Designing a minibinder for an Artemisia annua reverse transcriptase zinc-binding domain protein

The target is an Artemisia annua protein annotated as an RNA-directed DNA polymerase, or reverse transcriptase zinc-binding domain protein. The sequence used may be one domain of it.

Target sequence: MGPSKEEETRDHCFFICPIIKIIWFRIWNWWDAPSSFNPSLLNIISGNFGFFKDKWGIKLFQAVCFTSIWHIWNWRNKICHASSEDERIAFRNEDIFPLIQRTSLLWASNRASNNRFSWKHWIHNSADLNTS

Starting binder, 64 residues: NRKKKRKKMKKALDDAFEKLIDVLFKPMDSDDDDDEDLLEKAAERFIRILDEPIKMEEKEEKEQ

Computed backbone of the complex, before any changes:
Amino acid sequence: MGPSKEEETRDHCFFICPIIKIIWFRIWNWWDAPSSFNPSLLNIISGNFGFFKDKWGIKLFQAVCFTSIWHIWNWRNKICHASSEDERIAFRNEDIFPLIQRTSLLWASNRASNNRFSWKHWIHNSADLNTS
Amino acid sequence: NRKKKRKKMKKALDDAFEKLIDVLFKPMDSDDDDDEDLLEKAAERFIRILDEPIKMEEKEEKEQ
């Protein structure tokens, strides 16, 4: 039996919808994830991504993935409850990818012991964070 | 009303997300199996809250 109606709706809203898939492709490129990797809640929760060398990189990427889901929810919520068509269009056109990068850096930096991530290091060299 | 309900739902999601991130970054000195259970429980709570706006959207459509 396939996934429940709630799982299908959630999967579409957070992973499959074409606009949302663009966000995940940008996250893939940012972390050099293989093109064959498809995001799923199961893989994100388990940390089973298959391309990390240590647990630290897995934790960082999990944080990015959960931050992405959180931002997608907020973005959809703003669009859903926009007070005008002009406002709805403005929210829909918002690029949330930089917000995902900034927020995930904040959460990781505040919680990782001895970490000193710079914004530039975070957005351009996440693979280096994974290796050393 | 709906505005108050939306504020409660957003607060619930934000709280669940922060808890999930806290659990995820729990100190790695412990390789305890309990850490994996905590992450799964925190993620399940977060995921359950994600579904609530979808359910509300379905109700609003039916009421029209």

The site is mostly helical and includes target R10, I45, K59, F66, W70, W73, W107 and R111. The binder meets it with two helices. All structures and binding effects described here are computed, and none comes from an experiment.

Each trial modifies the reference, meaning the best design so far. Target residues are labelled as such, and all others belong to the binder.

1. Problem: In the first helix, E18 forms a salt bridge with target R111, and L24 lies against target K59, Q62 and A63. What do E18D and L24W do? Solution: Predicted affinity is lower, so the starting design remains the reference. The shorter D18 loses the salt bridge, while W24 trades target A63 for F66. Either lost reach or added bulk could be responsible.

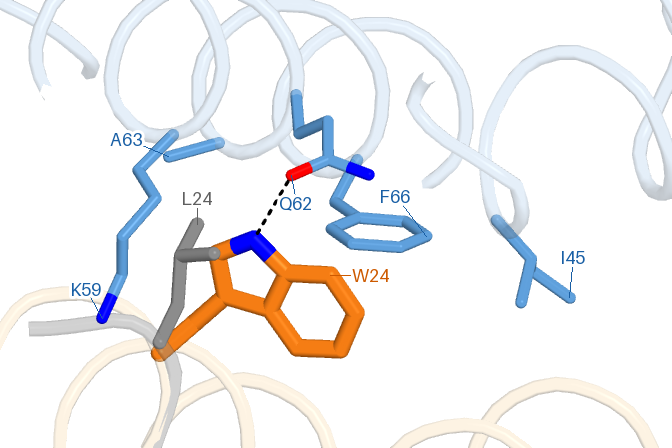
L24W beside target K59, Q62, A63 and F66, with the old side chain gray, the new one orange and target residues blue. Here and below, any dashes link polar atoms that lie close in one sampled model; the text counts only contacts that most of the models share.

2. Problem: In the second helix, L50 contacts target F14, I69 and W73, and D51 forms a salt bridge with target R10. How do L50P and D51N fare? Solution: The pair is predicted to be strongly deleterious and is dropped. No reliable binding pose emerges. Proline probably disrupts the helix, although its effect is not isolated.

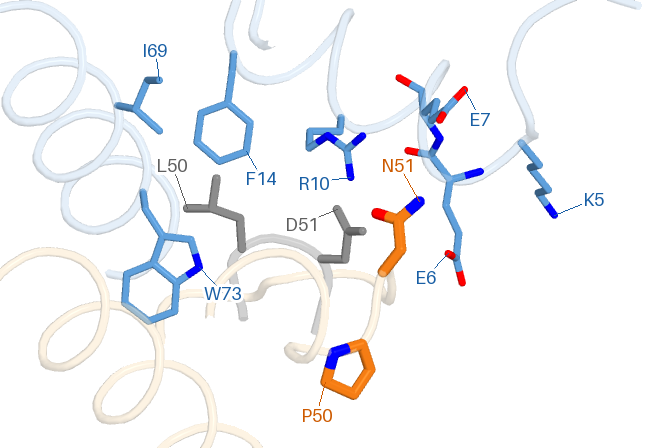
L50P and D51N laid onto the earlier design's pose, near target R10, F14, I69 and W73.

3. Problem: D29 has no stable target contact, L39 grazes target I45 and Q62, and P53 rests on target W73. What follows from D29R, L39Y and P53L? Solution: They are expected to enhance affinity, and all enter the reference. Y39 packs against target I45 and F66 and hydrogen-bonds to target Q62 and the I45 backbone. L53 keeps the contact that proline made, and R29 finds no steady partner. Tyrosine's reach and a more regular second helix may both contribute.

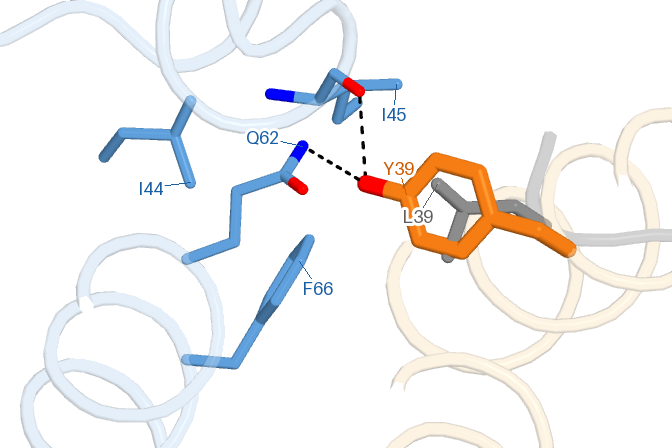
L39Y with target I44, I45, Q62 and F66.

4. Problem: In the first helix, I21 touches target A63, W107 and R111, while F25 sits among target W56, L60, A63, A108 and R111. What is the effect of I21A and F25H? Solution: They are expected to reduce affinity and are discarded. A21 retains only target W107. H25 gains that same partner but loses target W56 and L60. Smaller or more polar side chains probably fill this hydrophobic patch less well.

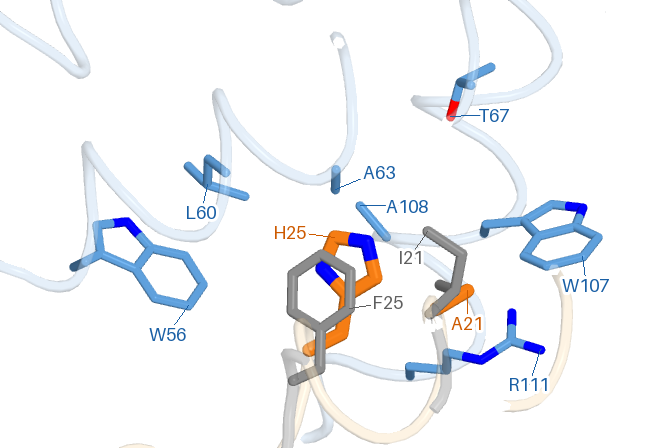
I21A and F25H among target W56, L60, A63, W107 and R111.

5. Problem: In the second helix, I47 contacts target L41, and E58 brushes target K5 and T9. What happens with I47V and E58A? Solution: The pair is predicted to be neutral, and the reference stands. V47 still reaches target L41, while A58 has no lasting contact. Little useful packing appears to be lost.

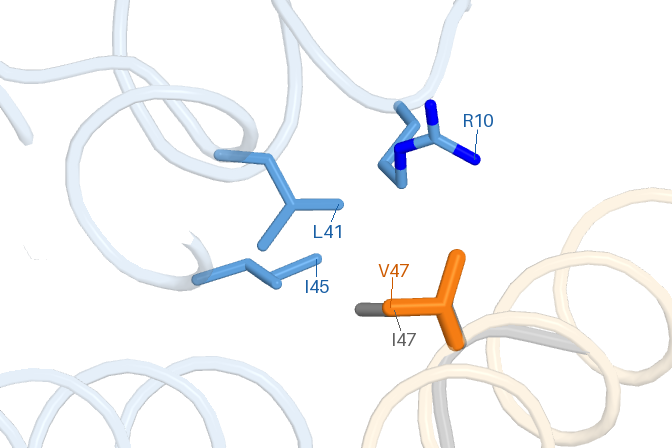
I47V near target R10, L41 and I45.

6. Problem: R29 has no steady partner, F46 lies against target F66, I69 and W70, and K55 touches target E6. How do R29L, F46R and K55L perform? Solution: Predicted affinity is far lower, and none is kept. The binder cannot be placed with confidence. A plausible cause is that arginine brings a charge into a hydrophobic cluster, though the other substitutions may contribute.

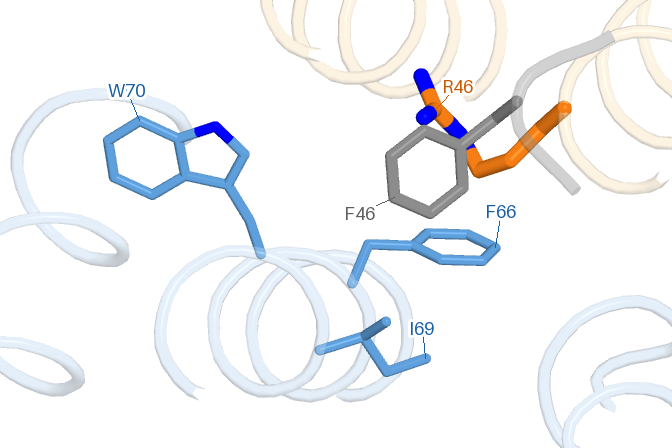
F46R with target F66, I69 and W70.

7. Problem: I21 contacts target A63, W107 and R111, and L24 now contacts target Q62 and A63. What do I21M and L24I do? Solution: The pair is predicted to be beneficial and joins the reference. M21 keeps target A63 and W107, while I24 meets target K59, A63 and F66. Both remain hydrophobic, so a better match of shape is the likely reason, but neither can be credited alone.

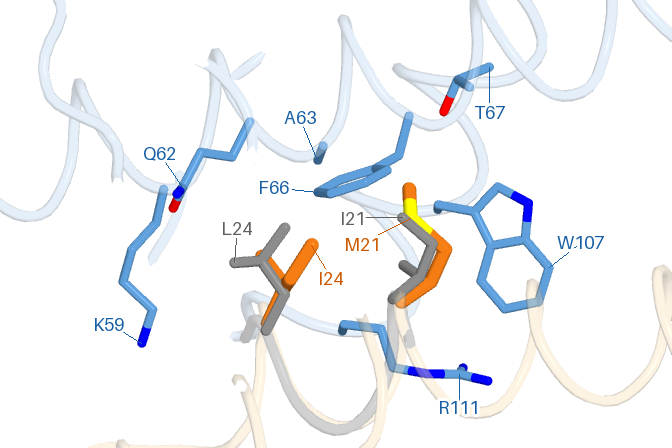
I21M and L24I beside target K59, A63, F66 and W107.

8. Problem: In the second helix, A43 only skims target I45 and F66, and I47 touches target L41. What comes of A43V and I47M? Solution: Predicted affinity is about the same, so neither is adopted. V43 packs against target I45 and F66, and M47 adds target R10, while E58 loses its packing with target T9. Added contacts do not guarantee a gain.

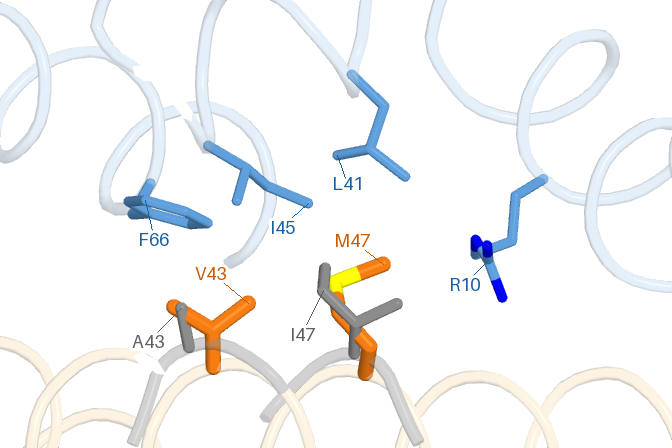
A43V and I47M near target R10, L41, I45 and F66.

9. Problem: D14 hydrogen-bonds to target W70, and I24 contacts target K59, A63 and F66. E57 forms a salt bridge with target R76 and touches target C80. How do D14S, I24N and E57K fare? Solution: The set is predicted to be deleterious and is rejected. S14 loses the hydrogen bond, K57 loses the salt bridge, and N24 replaces its packing with hydrogen bonds to target K59. Any of these losses could matter.

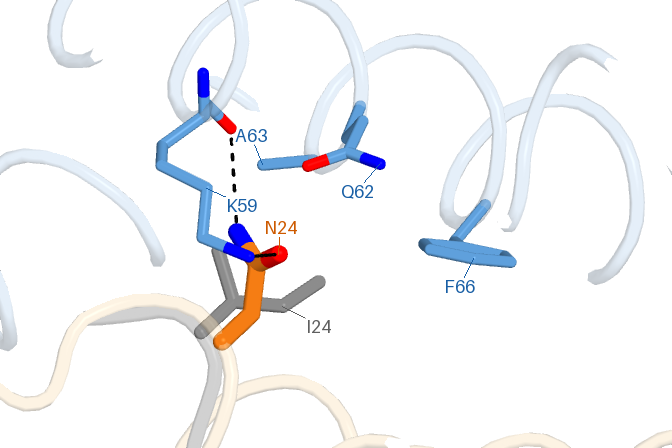
I24N with target K59, Q62, A63 and F66.

10. Problem: In the first helix, R6 rests on target H81 and L20 on target F66. What is expected of R6Y and L20F? Solution: Predicted affinity is lower, and the reference is unchanged. Y6 contacts target W73 and hydrogen-bonds to target N77. F20 keeps target F66, but I24 and Y39 lose it, and L13 loses target W70. The larger ring at position 20 may displace its neighbours, although Y6 could also be responsible.

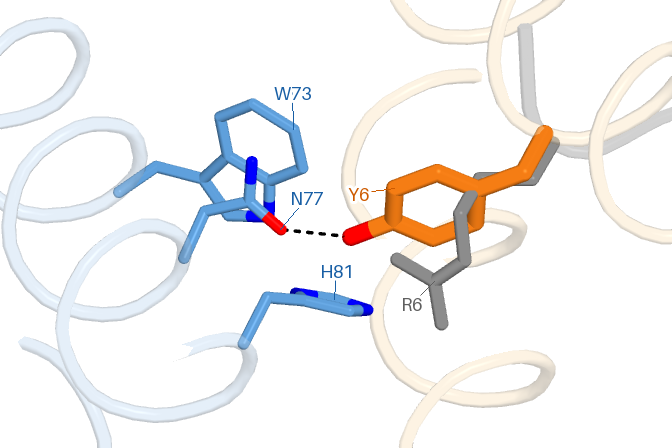
R6Y near target W73, N77 and H81.

11. Problem: D22 forms a salt bridge with target R111, and I24 touches target K59, A63 and F66. What do D22L and I24F change? Solution: They are expected to leave affinity much as it is and are not retained. L22 packs against target W107 and R111, and F24 adds target Q62, while F17 exchanges target F66 and W107 for T103. New packing may offset the lost interactions.

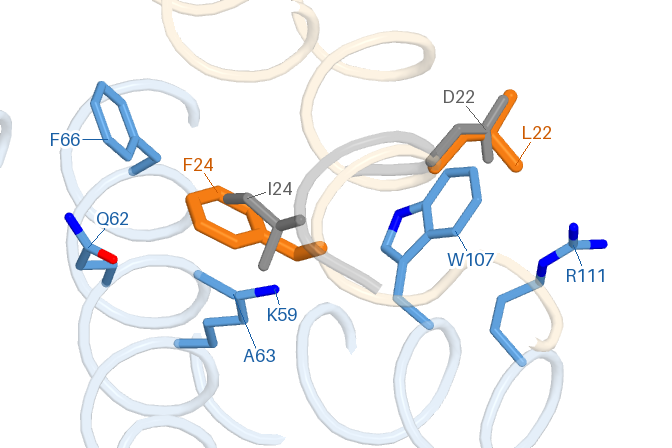
D22L and I24F beside target Q62, F66, W107 and R111.

12. Problem: E18 now lies against target W107, and K26 grazes target K59. What results from E18L and K26R? Solution: These first-helix substitutions are predicted to be neutral and are set aside. L18 preserves the contact with target W107, and R26 has no stable partner. Position 18 apparently needs no negative charge in this reference.

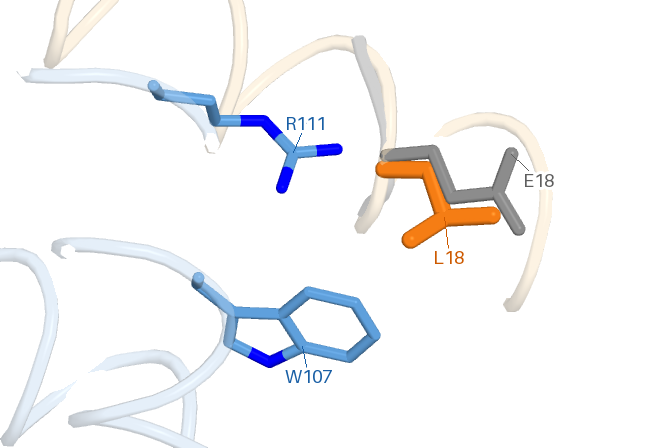
E18L with target W107 and R111.

13. Problem: M28 brushes target K59, D51 forms a salt bridge with target R10, and K55 contacts target E6. How do M28W, D51Y and K55H perform? Solution: Predicted affinity is essentially unchanged, and the reference stays. W28 reaches target W56, L60 and A112, while F25 loses target W56. Y51 gives up the salt bridge, hydrogen-bonds to target D11 and touches target L41. H55 hydrogen-bonds to target R10. Gains and losses may cancel.

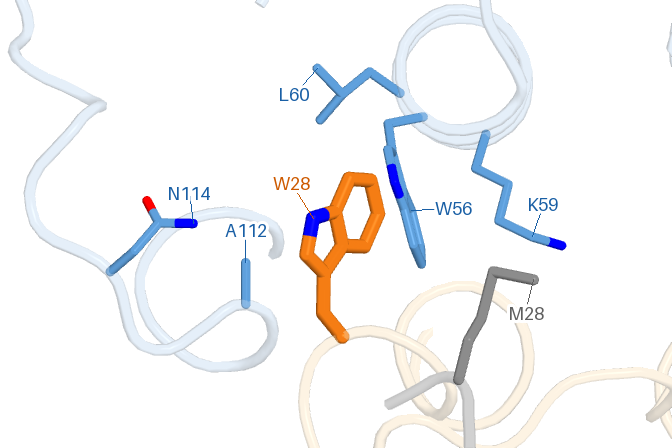
M28W near target W56, L60 and A112, with the old binder laid onto the new pose.

14. Problem: In the second helix, E36 lacks a steady contact, while E58 touches and hydrogen-bonds to target T9. What follows from E36D and E58M? Solution: The pair is predicted to be neutral and is not carried forward. D36 forms a salt bridge with target K55, and M58 shifts to target K5. One peripheral interaction seems to replace another.

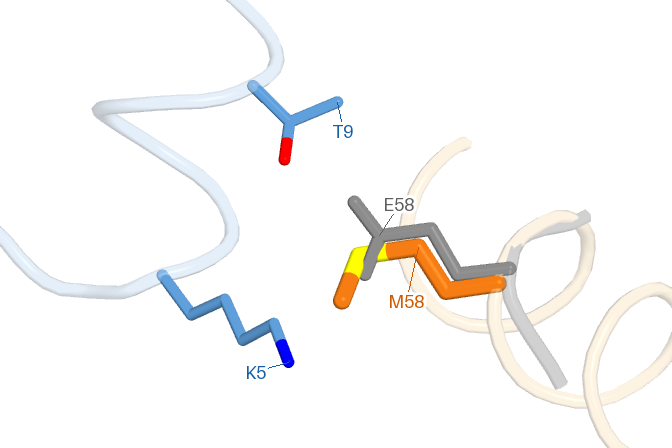
E58M beside target K5 and T9.

15. Problem: L20 contacts target F66, and I47 contacts target L41. What is the effect of L20A and I47L? Solution: They are expected to reduce affinity sharply and are dropped. A20 has no stable target contact, L47 adds target I45, and F46 loses target W70. Since valine and methionine appear tolerated at position 47, shortening L20 is the likelier cause.

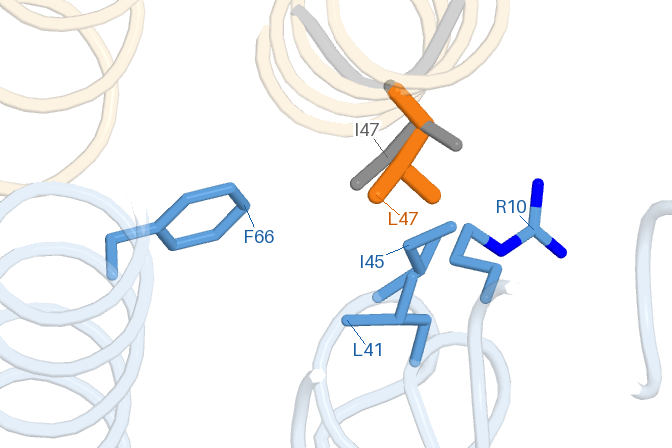
I47L with target R10, L41, I45 and F66.

16. Problem: Y39 packs against target I45 and F66 and hydrogen-bonds to target Q62 and the I45 backbone, while E60 skims target H81. What happens with Y39K and E60D? Solution: Predicted affinity is similar, and the reference holds. K39 keeps a hydrogen bond to target Q62, and D60 has no lasting contact. A43 now meets target I45 and F66, perhaps compensating for the missing ring.

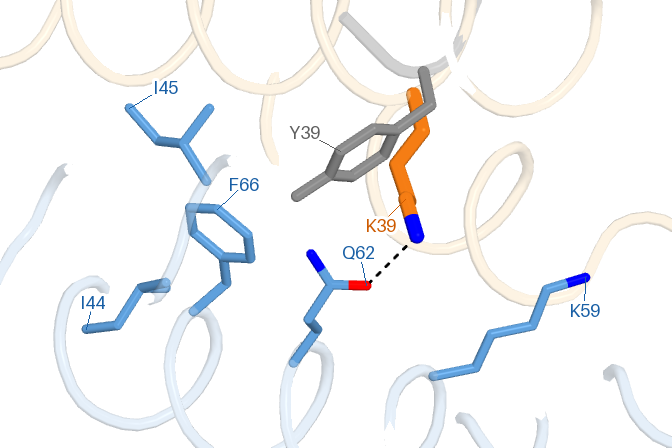
Y39K near target I45, K59, Q62 and F66.

17. Problem: F46 sits against target F66, I69 and W70, while E61 has no steady partner. How do F46Q and E61R fare? Solution: The pair is predicted to be deleterious and is discarded. Neither new residue makes a stable target contact. As in trial 6, the likely cost is removing a ring from a hydrophobic cluster.

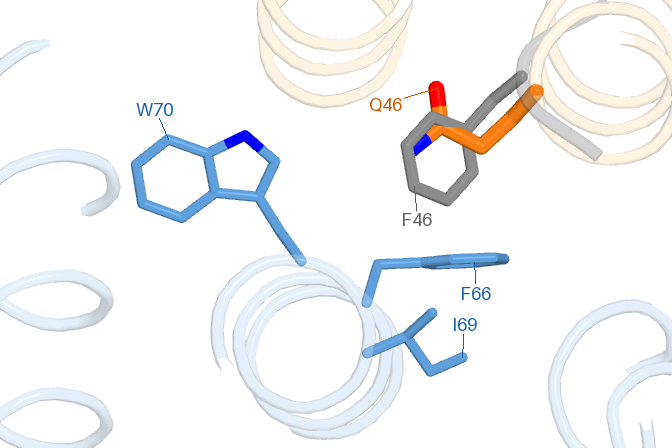
F46Q with target F66, I69 and W70.

18. Problem: Neither P27, late in the first helix, nor E61, in the second, has a stable target contact. What do P27A and E61L do? Solution: They are expected to enhance affinity, and both enter the reference. A27 touches target K59, and A27 and S30 make backbone hydrogen bonds to target K55. M28 gains target L60, F25 trades target W56 for A112, and L61 has no steady partner. Removing proline may let the helix end settle against the target, though a role for L61 is not excluded.

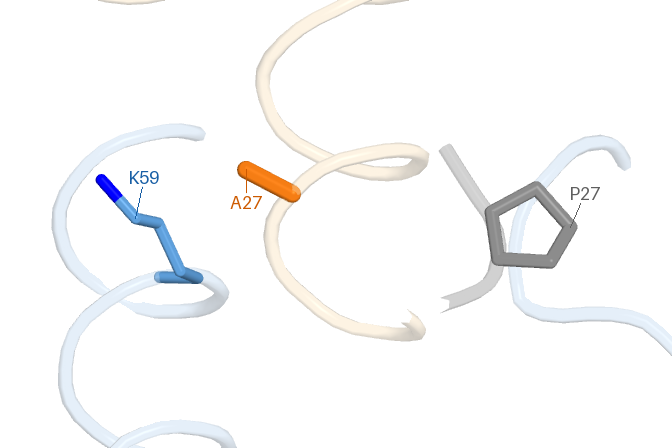
P27A beside target K59, with the old binder laid onto the new pose.

The best design is that of trial 18, which carries I21M, L24I, P27A, D29R, L39Y, P53L and E61L. Its predicted affinity is far higher than that of the start, and its interface is modelled with confidence.

Final sequence: NRKKKRKKMKKALDDAFEKLMDVIFKAMRSDDDDDEDLYEKAAERFIRILDELIKMEEKELKEQ

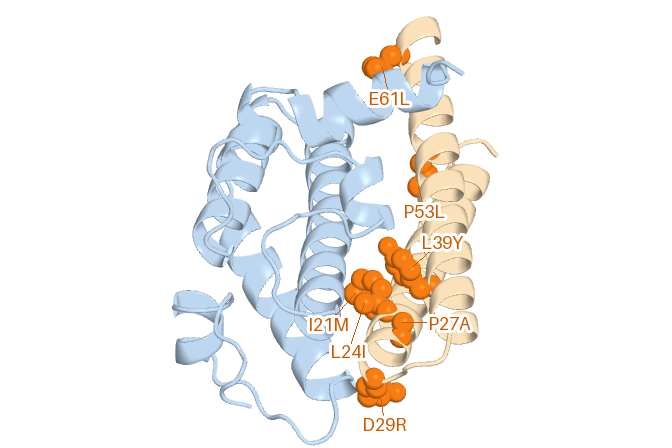
The final complex, with the target pale blue, the binder pale orange and side chains that differ from the start as orange spheres.

The predictions favor a broad hydrophobic face spanning both binder helices, although substitutions always come in groups, so preferences at single positions are inferred. The clearest are leucine at 20, against target F66, and phenylalanine at 46, against target F66, I69 and W70. Around target A63 and W107, methionine at 21, isoleucine at 24 and phenylalanine at 25 are favored. L13, F17 and I54 extend this face but are never varied.

The predictions also favor helix-compatible residues, namely alanine at 27 and leucine at 50 and 53. Position 39 accepts tyrosine or lysine, and 47 accepts isoleucine, valine or methionine. The salt bridges of D22 and D51 appear replaceable when new contacts form, whereas D14 and E57 are safer retained. The changes to avoid are proline within the contacting helices, polar or charged residues at 24, 25 and 46, alanine at 20 or 21, and possibly extra bulk at 20 or tryptophan at 24.